Q: How can an antibody hold a surface where acidic side chains, which prefer water, lie beside small nonpolar patches? The target is a FabA-like domain-containing protein from Gammaproteobacteria.

Target sequence: MMTNIDPVWLEQNCVDGVNRFTLMIPEDLDYFNGHFNGAPVLPGVVQLQWAITQAQACYGMPESCARLEVVKFQQLQRPGQQLTLELEQLDESRVRFAFFCSEKRYSSGRVVFEPESA

Starting antibody Fv: VH: QVQLVQSGAEVKKPGASVKVSCKASGYTSTNYYVHWVRQAPGQGLEWMGRIFVSTGATKYAPRLQDRVTMTRDTSTSTVYMELSSLRSEDTAVYYCARDRPPALEYWGQGTTVTVSS VL: DVVMTQSPLSLPVTLGQPASISCKSSQSLFMKGRINLLNWFQQRPGQSPRRLIYWASNRDSGVPDRFSGSGSGTDFTLKISRVEAEDVGVYYCMQDKELPYTFGQGTRLEIK

Modelled complex:
């Protein structure tokens, strides 16, 4: 079972409800276990998992996701890379995310969580 | 500077209702929760529930869900908490608090509600 | 509901000496991403609560560095390295992992 699956979170700040987390992609993540490969890349689904987990911690989002909206994977993320994850709560069930470095966008989208029962 | 200013103290009889207001300033959006937390004299803190300001969506503590209603008026940046069927054990200071992720960074000054016959 | 248990409930301390407050949860507060959803609040006499620490160990802006938080899972600690007169009050831990959010009973810090 995979156990080394998390980024290294370096910094966090929040300005006007927009959270930004600086992270580093460890060289030794279990997703990269394949000495047959010369240049492993971070799977898109892992980026979603990281964004969802942070959104739940930041904004108290429910455990279940209903759907994804406008998800784009523009560029590859590699071991050792430092990125920023940006999160913004849009309403009680939706969070926007973006992974970027400087001006370069790597991925972005919106996660829609299952509404909580009233 | 984010500020939460609450309405003044209230004295009520058992069986009545009370409605406490919490006016926010210094905000740039309505996409956040306001929470209500109460504290009986000499006691600890009890979370009562939360409301998402932009949509009015609410979630209440199960102990209070039959008696508490939270509403908001976005035009005045004000959130309300109403507690009905008051009992003497509802005597407490009632606080509003705002999320700035993570939870409960900004707090109002508190509203004392006294329930006595 | 997640039960939060603090110890001690009363903590007399000499000015300038360290203080330590324990908080234990009935369920793990750990989330993936190495975050523990545990907060510490200070309530000075006659005042509203003030958040000191979020995510177990992250100090809020404006909180003196003599306050530190630690722990993971179910066991957490708030430490004050050198107690000052302004630190008198009641300290609460709170979990925000599961609804309803729940607080510890409080620890009253007093100067001897």

A: It has to fit the shape and compensate the polar groups it buries. The structures and outcomes here are predictions, with no measurements behind them. H: and L: mark the antibody's heavy and light chains, unprefixed residues are the target's, and numbering is sequential along each chain.

Q: H:Thr28 touches Asp16, H:Arg50 pairs with Glu116, and H:Phe52 covers Gln89, Asp91 and Glu92. If H:T28Y, H:R50Y and H:F52I were the only differences, would binding remain the same?

A: No, predicted binding falls sharply, with no reliable pose. Losing both a salt bridge and an aromatic contact may be responsible.

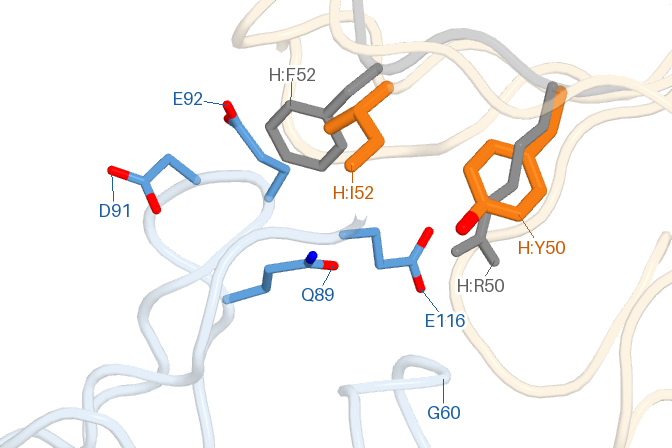
H:F52I and H:R50Y are overlaid on the earlier pose near Gln89, Glu92 and Glu116, with old side chains gray, new ones orange and target residues blue. Only one of the repeated predictions is pictured each time, with dashes for its possible hydrogen bonds; the description keeps to bonds found in a majority of the models.

Q: H:Asn31 hydrogen-bonds to Leu90's backbone, L:Leu37 touches Ala57, and L:Trp55 meets Phe21, Ala57 and Cys58. Would you expect H:N31I, L:L37V and L:W55L to help?

A: No, they should hinder engagement greatly. No convincing pose emerges; perhaps the smaller light-chain residues leave gaps against the helix.

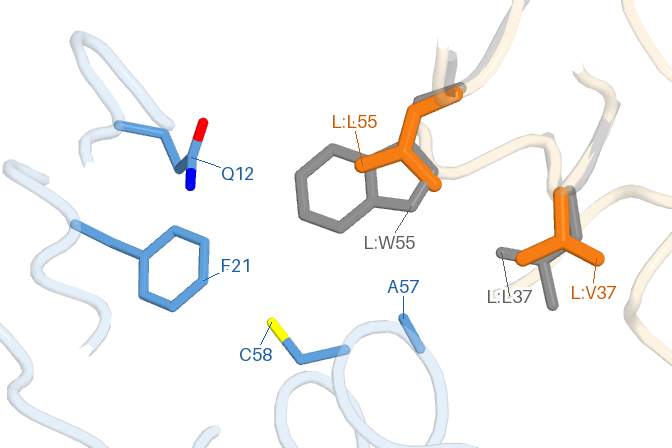
L:W55L and L:L37V are overlaid on the earlier pose beside Phe21, Ala57 and Cys58.

Q: L:Gly33 grazes Asp6, Trp9 and Thr53, while framework residue L:Tyr54 hydrogen-bonds to Gln12. Do L:G33E and L:Y54R make a weaker binder?

A: Yes, a far weaker one in prediction. Its placement is uncertain, though glutamate might repel Asp6.

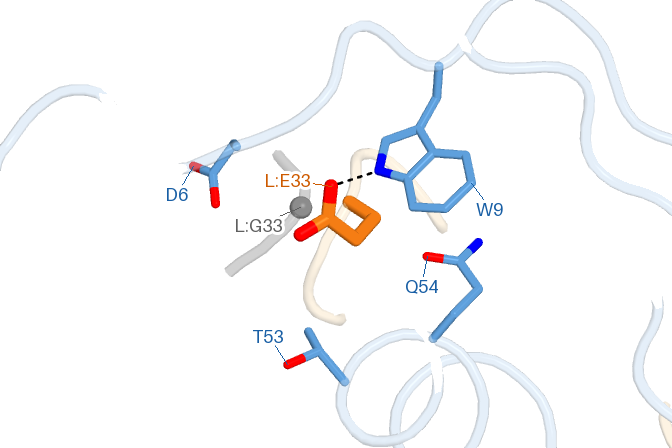
L:G33E appears with Asp6, Trp9 and Thr53.

Q: H:Phe52 lies against Gln89, Asp91 and Glu92, H:Pro101 against Cys58 and Tyr59, and L:Leu37 against Ala57. Will the target be bound less tightly after H:F52W, H:P101G and L:L37K?

A: No, much more tightly, as modelled, and this candidate becomes the current lead. H:Trp52 in CDR-H2 spans Gln89, Leu90 and Asp91, while L:Lys37 in CDR-L1 hydrogen-bonds to the backbone of Ala57 and Cys58. The pose shifts: H:Arg100 gains a salt bridge to Glu88, and L:Trp55 leaves Phe21 and Ala57. Lysine plausibly suits carbonyls near the helix end, and glycine may let CDR-H3 settle, but their contributions cannot be separated.

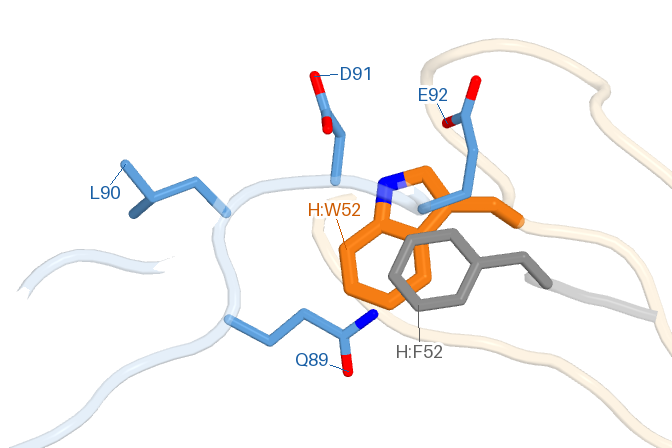
H:F52W appears with Gln89, Leu90 and Asp91.

Q: H:Arg100 now pairs with Asp16 and Glu88, L:Arg34 touches Trp9, and L:Lys37 bonds to the helix backbone. Could H:R100W, L:R34H and L:K37I cost some grip?

A: Yes, the predicted grip loosens greatly, leaving no dependable pose. Removing the salt bridges and backbone bonds is a likely cause.

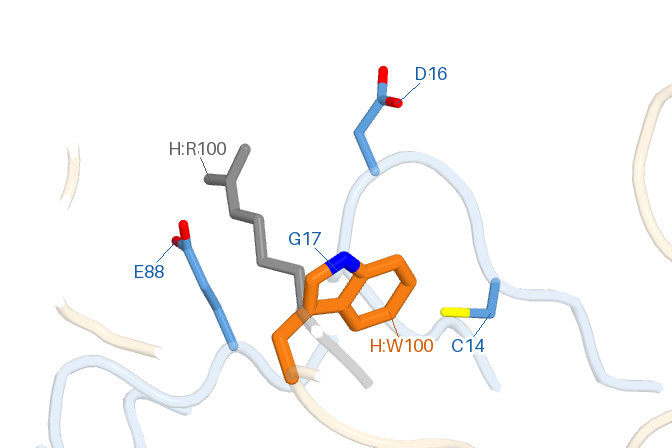
H:R100W appears with Asp16, Gly17 and Glu88.

Q: H:Asn31 touches Leu90, L:Lys37 holds the helix, and L:Tyr54 hydrogen-bonds to Cys14's backbone. Will H:N31L, L:K37R and L:Y54T strengthen engagement?

A: No, it is computed to be about as strong, so the current lead stays. L:Arg37 keeps the backbone bonds and reaches Tyr59, and H:Leu31 still meets Leu90. L:Thr54 loses contact, suggesting that the tyrosine is dispensable or its loss is offset.

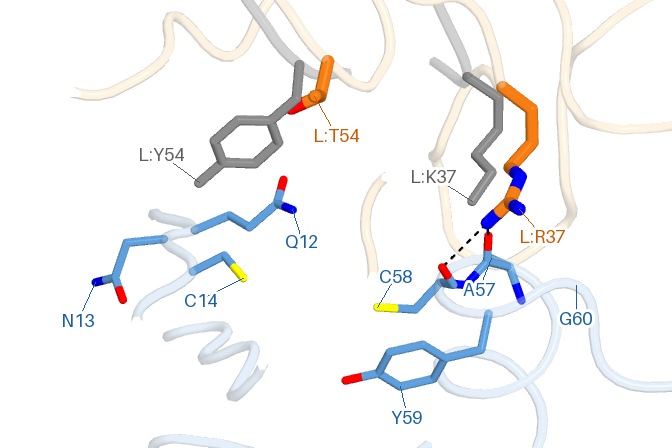
L:K37R and L:Y54T appear with Cys14, Ala57, Cys58 and Tyr59.

Q: H:Trp52 covers Gln89 through Asp91, and L:Asn58 hydrogen-bonds to Gln12. With only H:W52K and L:N58Q changed, would binding stay the same?

A: No, predicted binding drops steeply. The pose is unresolved, but lysine may be a poor substitute for a broad ring.

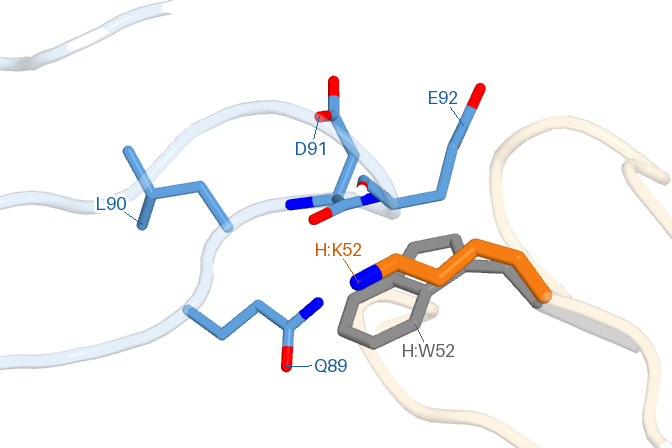
H:W52K is overlaid on the earlier pose beside Gln89 through Glu92.

Q: H:Gly101 skims Cys14, Gly17, Asn19 and Tyr59, and L:Trp55 contacts Gln12, Asn19 and Cys58. Should H:G101Y and L:W55I help?

A: No, they are expected to hinder engagement. H:Tyr101 reaches Asn19, Cys58 and Tyr59, but L:Ile55 only brushes Gln12 and L:Tyr54 loses its bond to Cys14. The losses apparently outweigh the new packing.

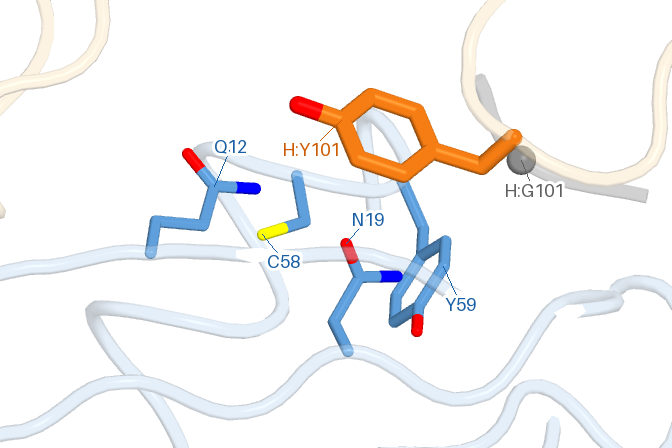
H:G101Y appears with Asn19, Cys58 and Tyr59.

Q: H:Arg100 pairs with Asp16 and Glu88, and L:Gly33's backbone bonds to Gln54. Might H:R100Q and L:G33A make a weaker binder?

A: Yes, weaker by prediction. H:Gln100 touches Asp16 and Gly17 without salt bridges, L:Ala33 lacks the Gln54 bond, and L:Tyr54 leaves Cys14. Either mutation could be responsible.

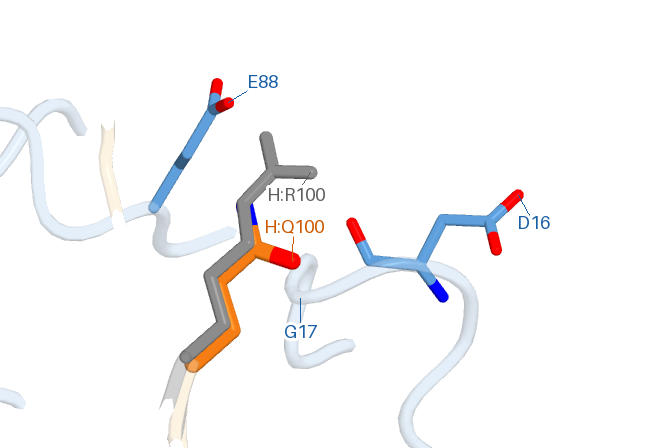
H:R100Q appears with Asp16, Gly17 and Glu88.

Q: H:Gly101 makes only glancing contacts, and L:Lys97 in CDR-L3 has no lasting ones. Is the target held less tightly after H:G101S and L:K97R?

A: No, about equally tightly in the model, and neither is kept. H:Ser101 bonds to Cys58's backbone and touches Tyr59, while L:Arg97 stays unengaged. The new bond may merely repay the cost of displacing water.

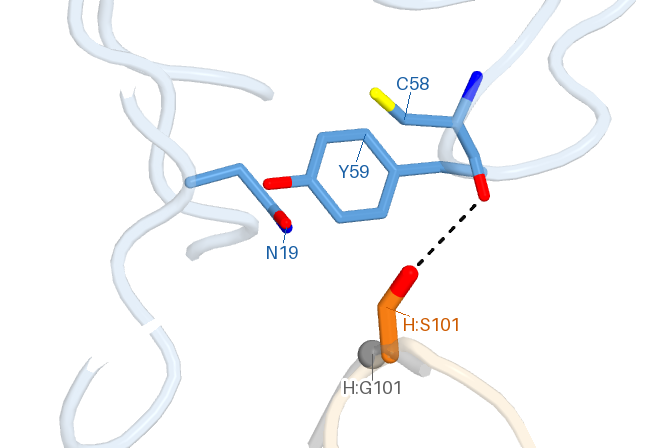
H:G101S appears with Cys58 and Tyr59.

Q: In CDR-H3, H:Arg98 grazes Asp16, H:Arg100 pairs with Asp16 and Glu88, and H:Gly101 skims Tyr59. Could H:R98S, H:R100L and H:G101A loosen the grip?

A: Yes, the computed grip loosens. H:Ser98 disengages, H:Leu100 touches only Gly17, and H:Ala101 meets Tyr59. Removing positive charge beside the acids probably hurts.

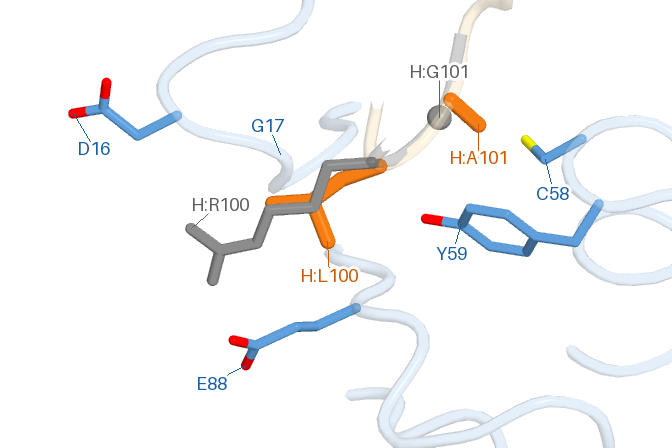
H:R100L and H:G101A appear with Asp16, Gly17, Tyr59 and Glu88.

Q: H:Trp52 covers Gln89 through Asp91, H:Arg100 holds those same acids, and L:Arg34 touches Trp9. Will H:W52K, H:R100L and L:R34L let the antibody engage more strongly?

A: No, less strongly, the prediction says. H:Lys52 touches Glu92, which loses its bond to H:Thr55; H:Leu100 forms no salt bridges; and L:Leu34 meets Trp9 and Glu11. Gains elsewhere, including an ion pair between L:Lys32 and Asp6, seem insufficient.

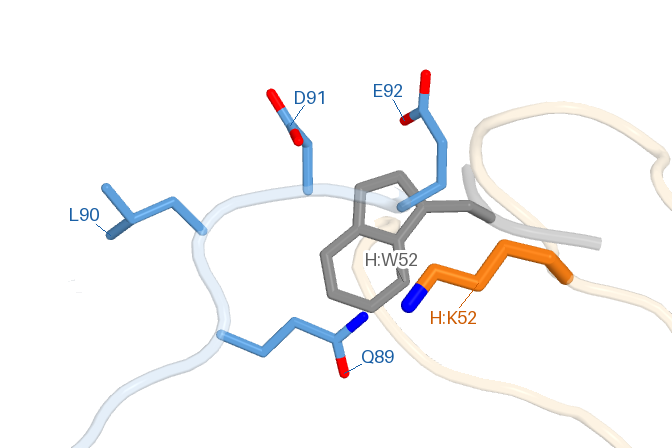
H:W52K appears with Gln89 through Glu92.

Q: Near H:Trp52's patch around Leu90, H:Thr55 hydrogen-bonds to Glu92, while L:Tyr54 bonds to Cys14. Would binding be unchanged by H:W52M, H:T55V and L:Y54A?

A: No, it is predicted to decrease greatly, with no trustworthy pose. Losing both rings and both hydroxyl groups may remove too much packing and hydrogen bonding.

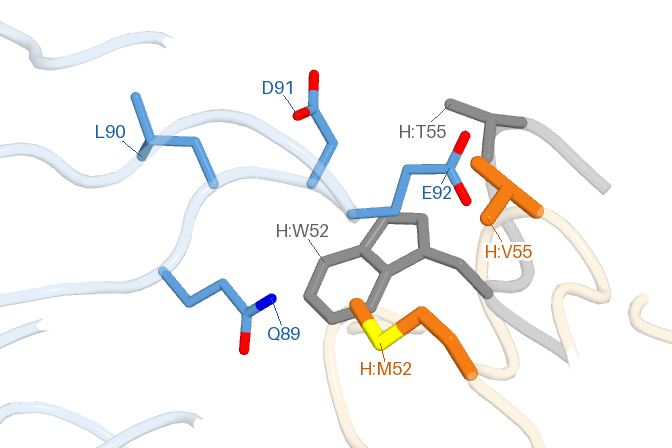
H:W52M and H:T55V appear with Gln89 through Glu92.

Q: H:Asn31 and H:Trp52 both touch Leu90, the latter also Gln89 and Asp91. Would you expect H:N31Y and H:W52H to help?

A: No, modelled engagement suffers badly. H:Tyr31 keeps Leu90, but H:His52 reaches only Asp91, suggesting that a smaller, more polar ring covers this strand poorly.

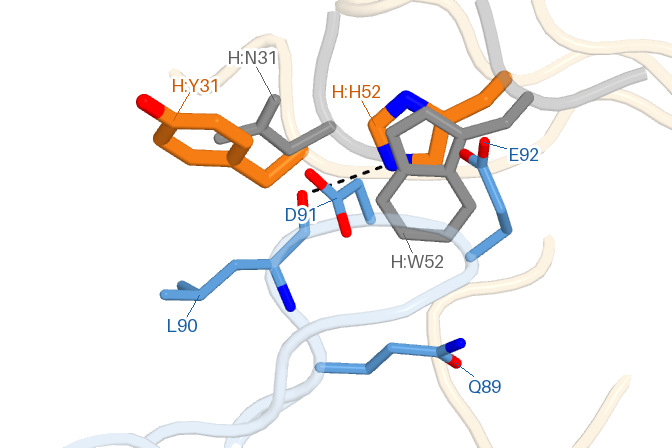
H:W52H and H:N31Y appear with Gln89, Leu90 and Asp91.

Q: H:Asn31 rests on Leu90, and H:Arg100 pairs with Asp16 and Glu88. Can you tell me whether H:N31R and H:R100K make the binder weaker?

A: Not weaker; predicted to be stronger, in fact, and this candidate becomes the current lead. H:Arg31 keeps Leu90. H:Lys100 gives up Glu88 but holds Asp16 by both a salt bridge and a backbone hydrogen bond, and H:Tyr27 now bonds to Asp16 too. A better fit around Asp16 may explain the gain, though neither mutation is tested alone.

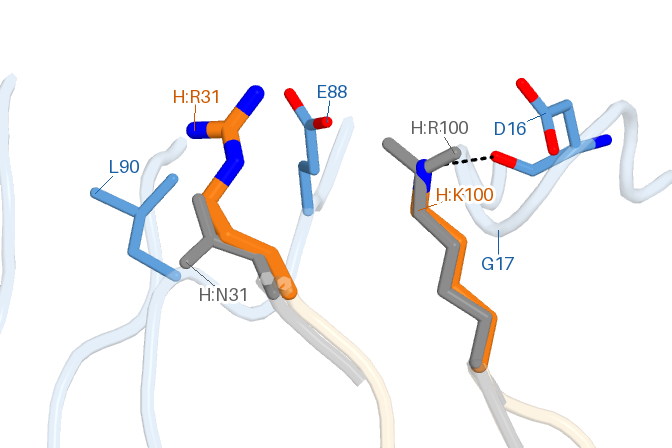
H:R100K and H:N31R appear with Asp16, Glu88 and Leu90.

Q: H:Trp52 still spans Gln89 through Asp91, and H:Gly101 brushes Tyr59. Will the target be bound less tightly after H:W52D and H:G101M?

A: Yes, far less tightly, as computed. H:Met101 meets Tyr59, but H:Asp52 disengages and H:Tyr27 loses Asp16. Aspartate is probably unwelcome near Asp91 and Glu92.

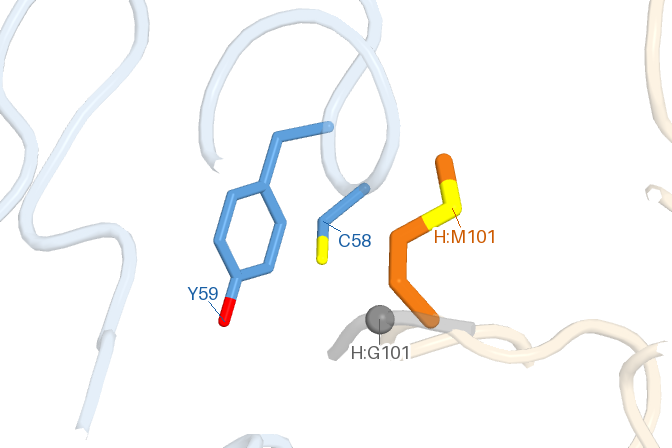
H:G101M appears with Cys58 and Tyr59.

Q: H:Tyr27 in CDR-H1 bonds to Asp16, and H:Pro102 rests on Cys14. Could H:Y27N and H:P102Y cost some grip?

A: Yes, the predicted grip loosens. H:Tyr102 retains Cys14, but H:Asn27 seems too short to reach Asp16, and L:Asn58 loses its bond to Gln12.

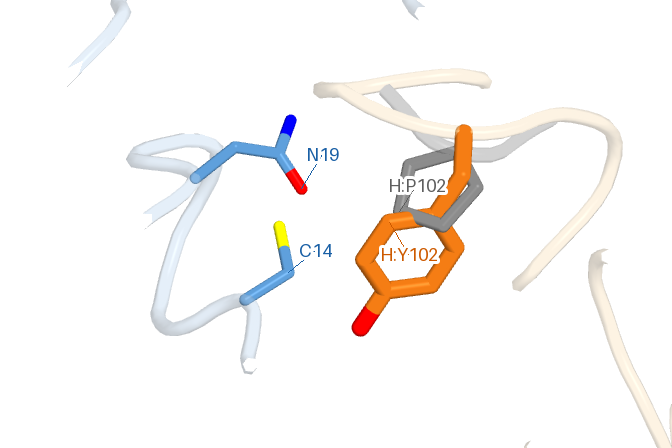
H:P102Y appears with Cys14 and Asn19.

Q: Which candidate is best overall?

A: The one carrying H:N31R, H:F52W, H:R100K, H:P101G and L:L37K, which is predicted to bind far better than the start.

Its sequence: VH: QVQLVQSGAEVKKPGASVKVSCKASGYTSTRYYVHWVRQAPGQGLEWMGRIWVSTGATKYAPRLQDRVTMTRDTSTSTVYMELSSLRSEDTAVYYCARDKGPALEYWGQGTTVTVSS VL: DVVMTQSPLSLPVTLGQPASISCKSSQSLFMKGRINKLNWFQQRPGQSPRRLIYWASNRDSGVPDRFSGSGSGTDFTLKISRVEAEDVGVYYCMQDKELPYTFGQGTRLEIK

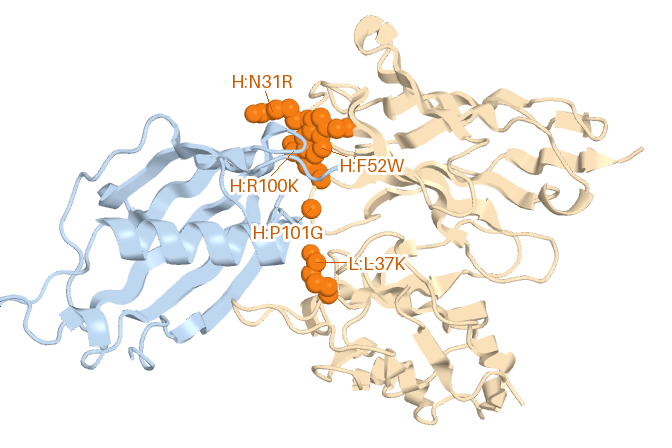
The final complex shows the target in pale blue and the antibody in pale orange, with mutated side chains as orange spheres.

Q: What does this target want from a binder?

A: The predictions favor a broad aromatic, H:Trp52, across Gln89 through Asp91, with H:Thr55's hydroxyl beside Glu92. They favor positive charges and hydrogen-bond donors around Asp16, supplied by H:Lys100, H:Arg98 and H:Tyr27. The backbone of Ala57 and Cys58 suits L:Lys37 or an arginine there, with bulky L:Trp55 nearby and a small residue such as H:Gly101 or serine in CDR-H3.

Because the mutations come in groups, these preferences are inferences. They argue against replacing either tryptophan, removing the positive charge facing Asp16, or trading established contacts for extra bulk elsewhere.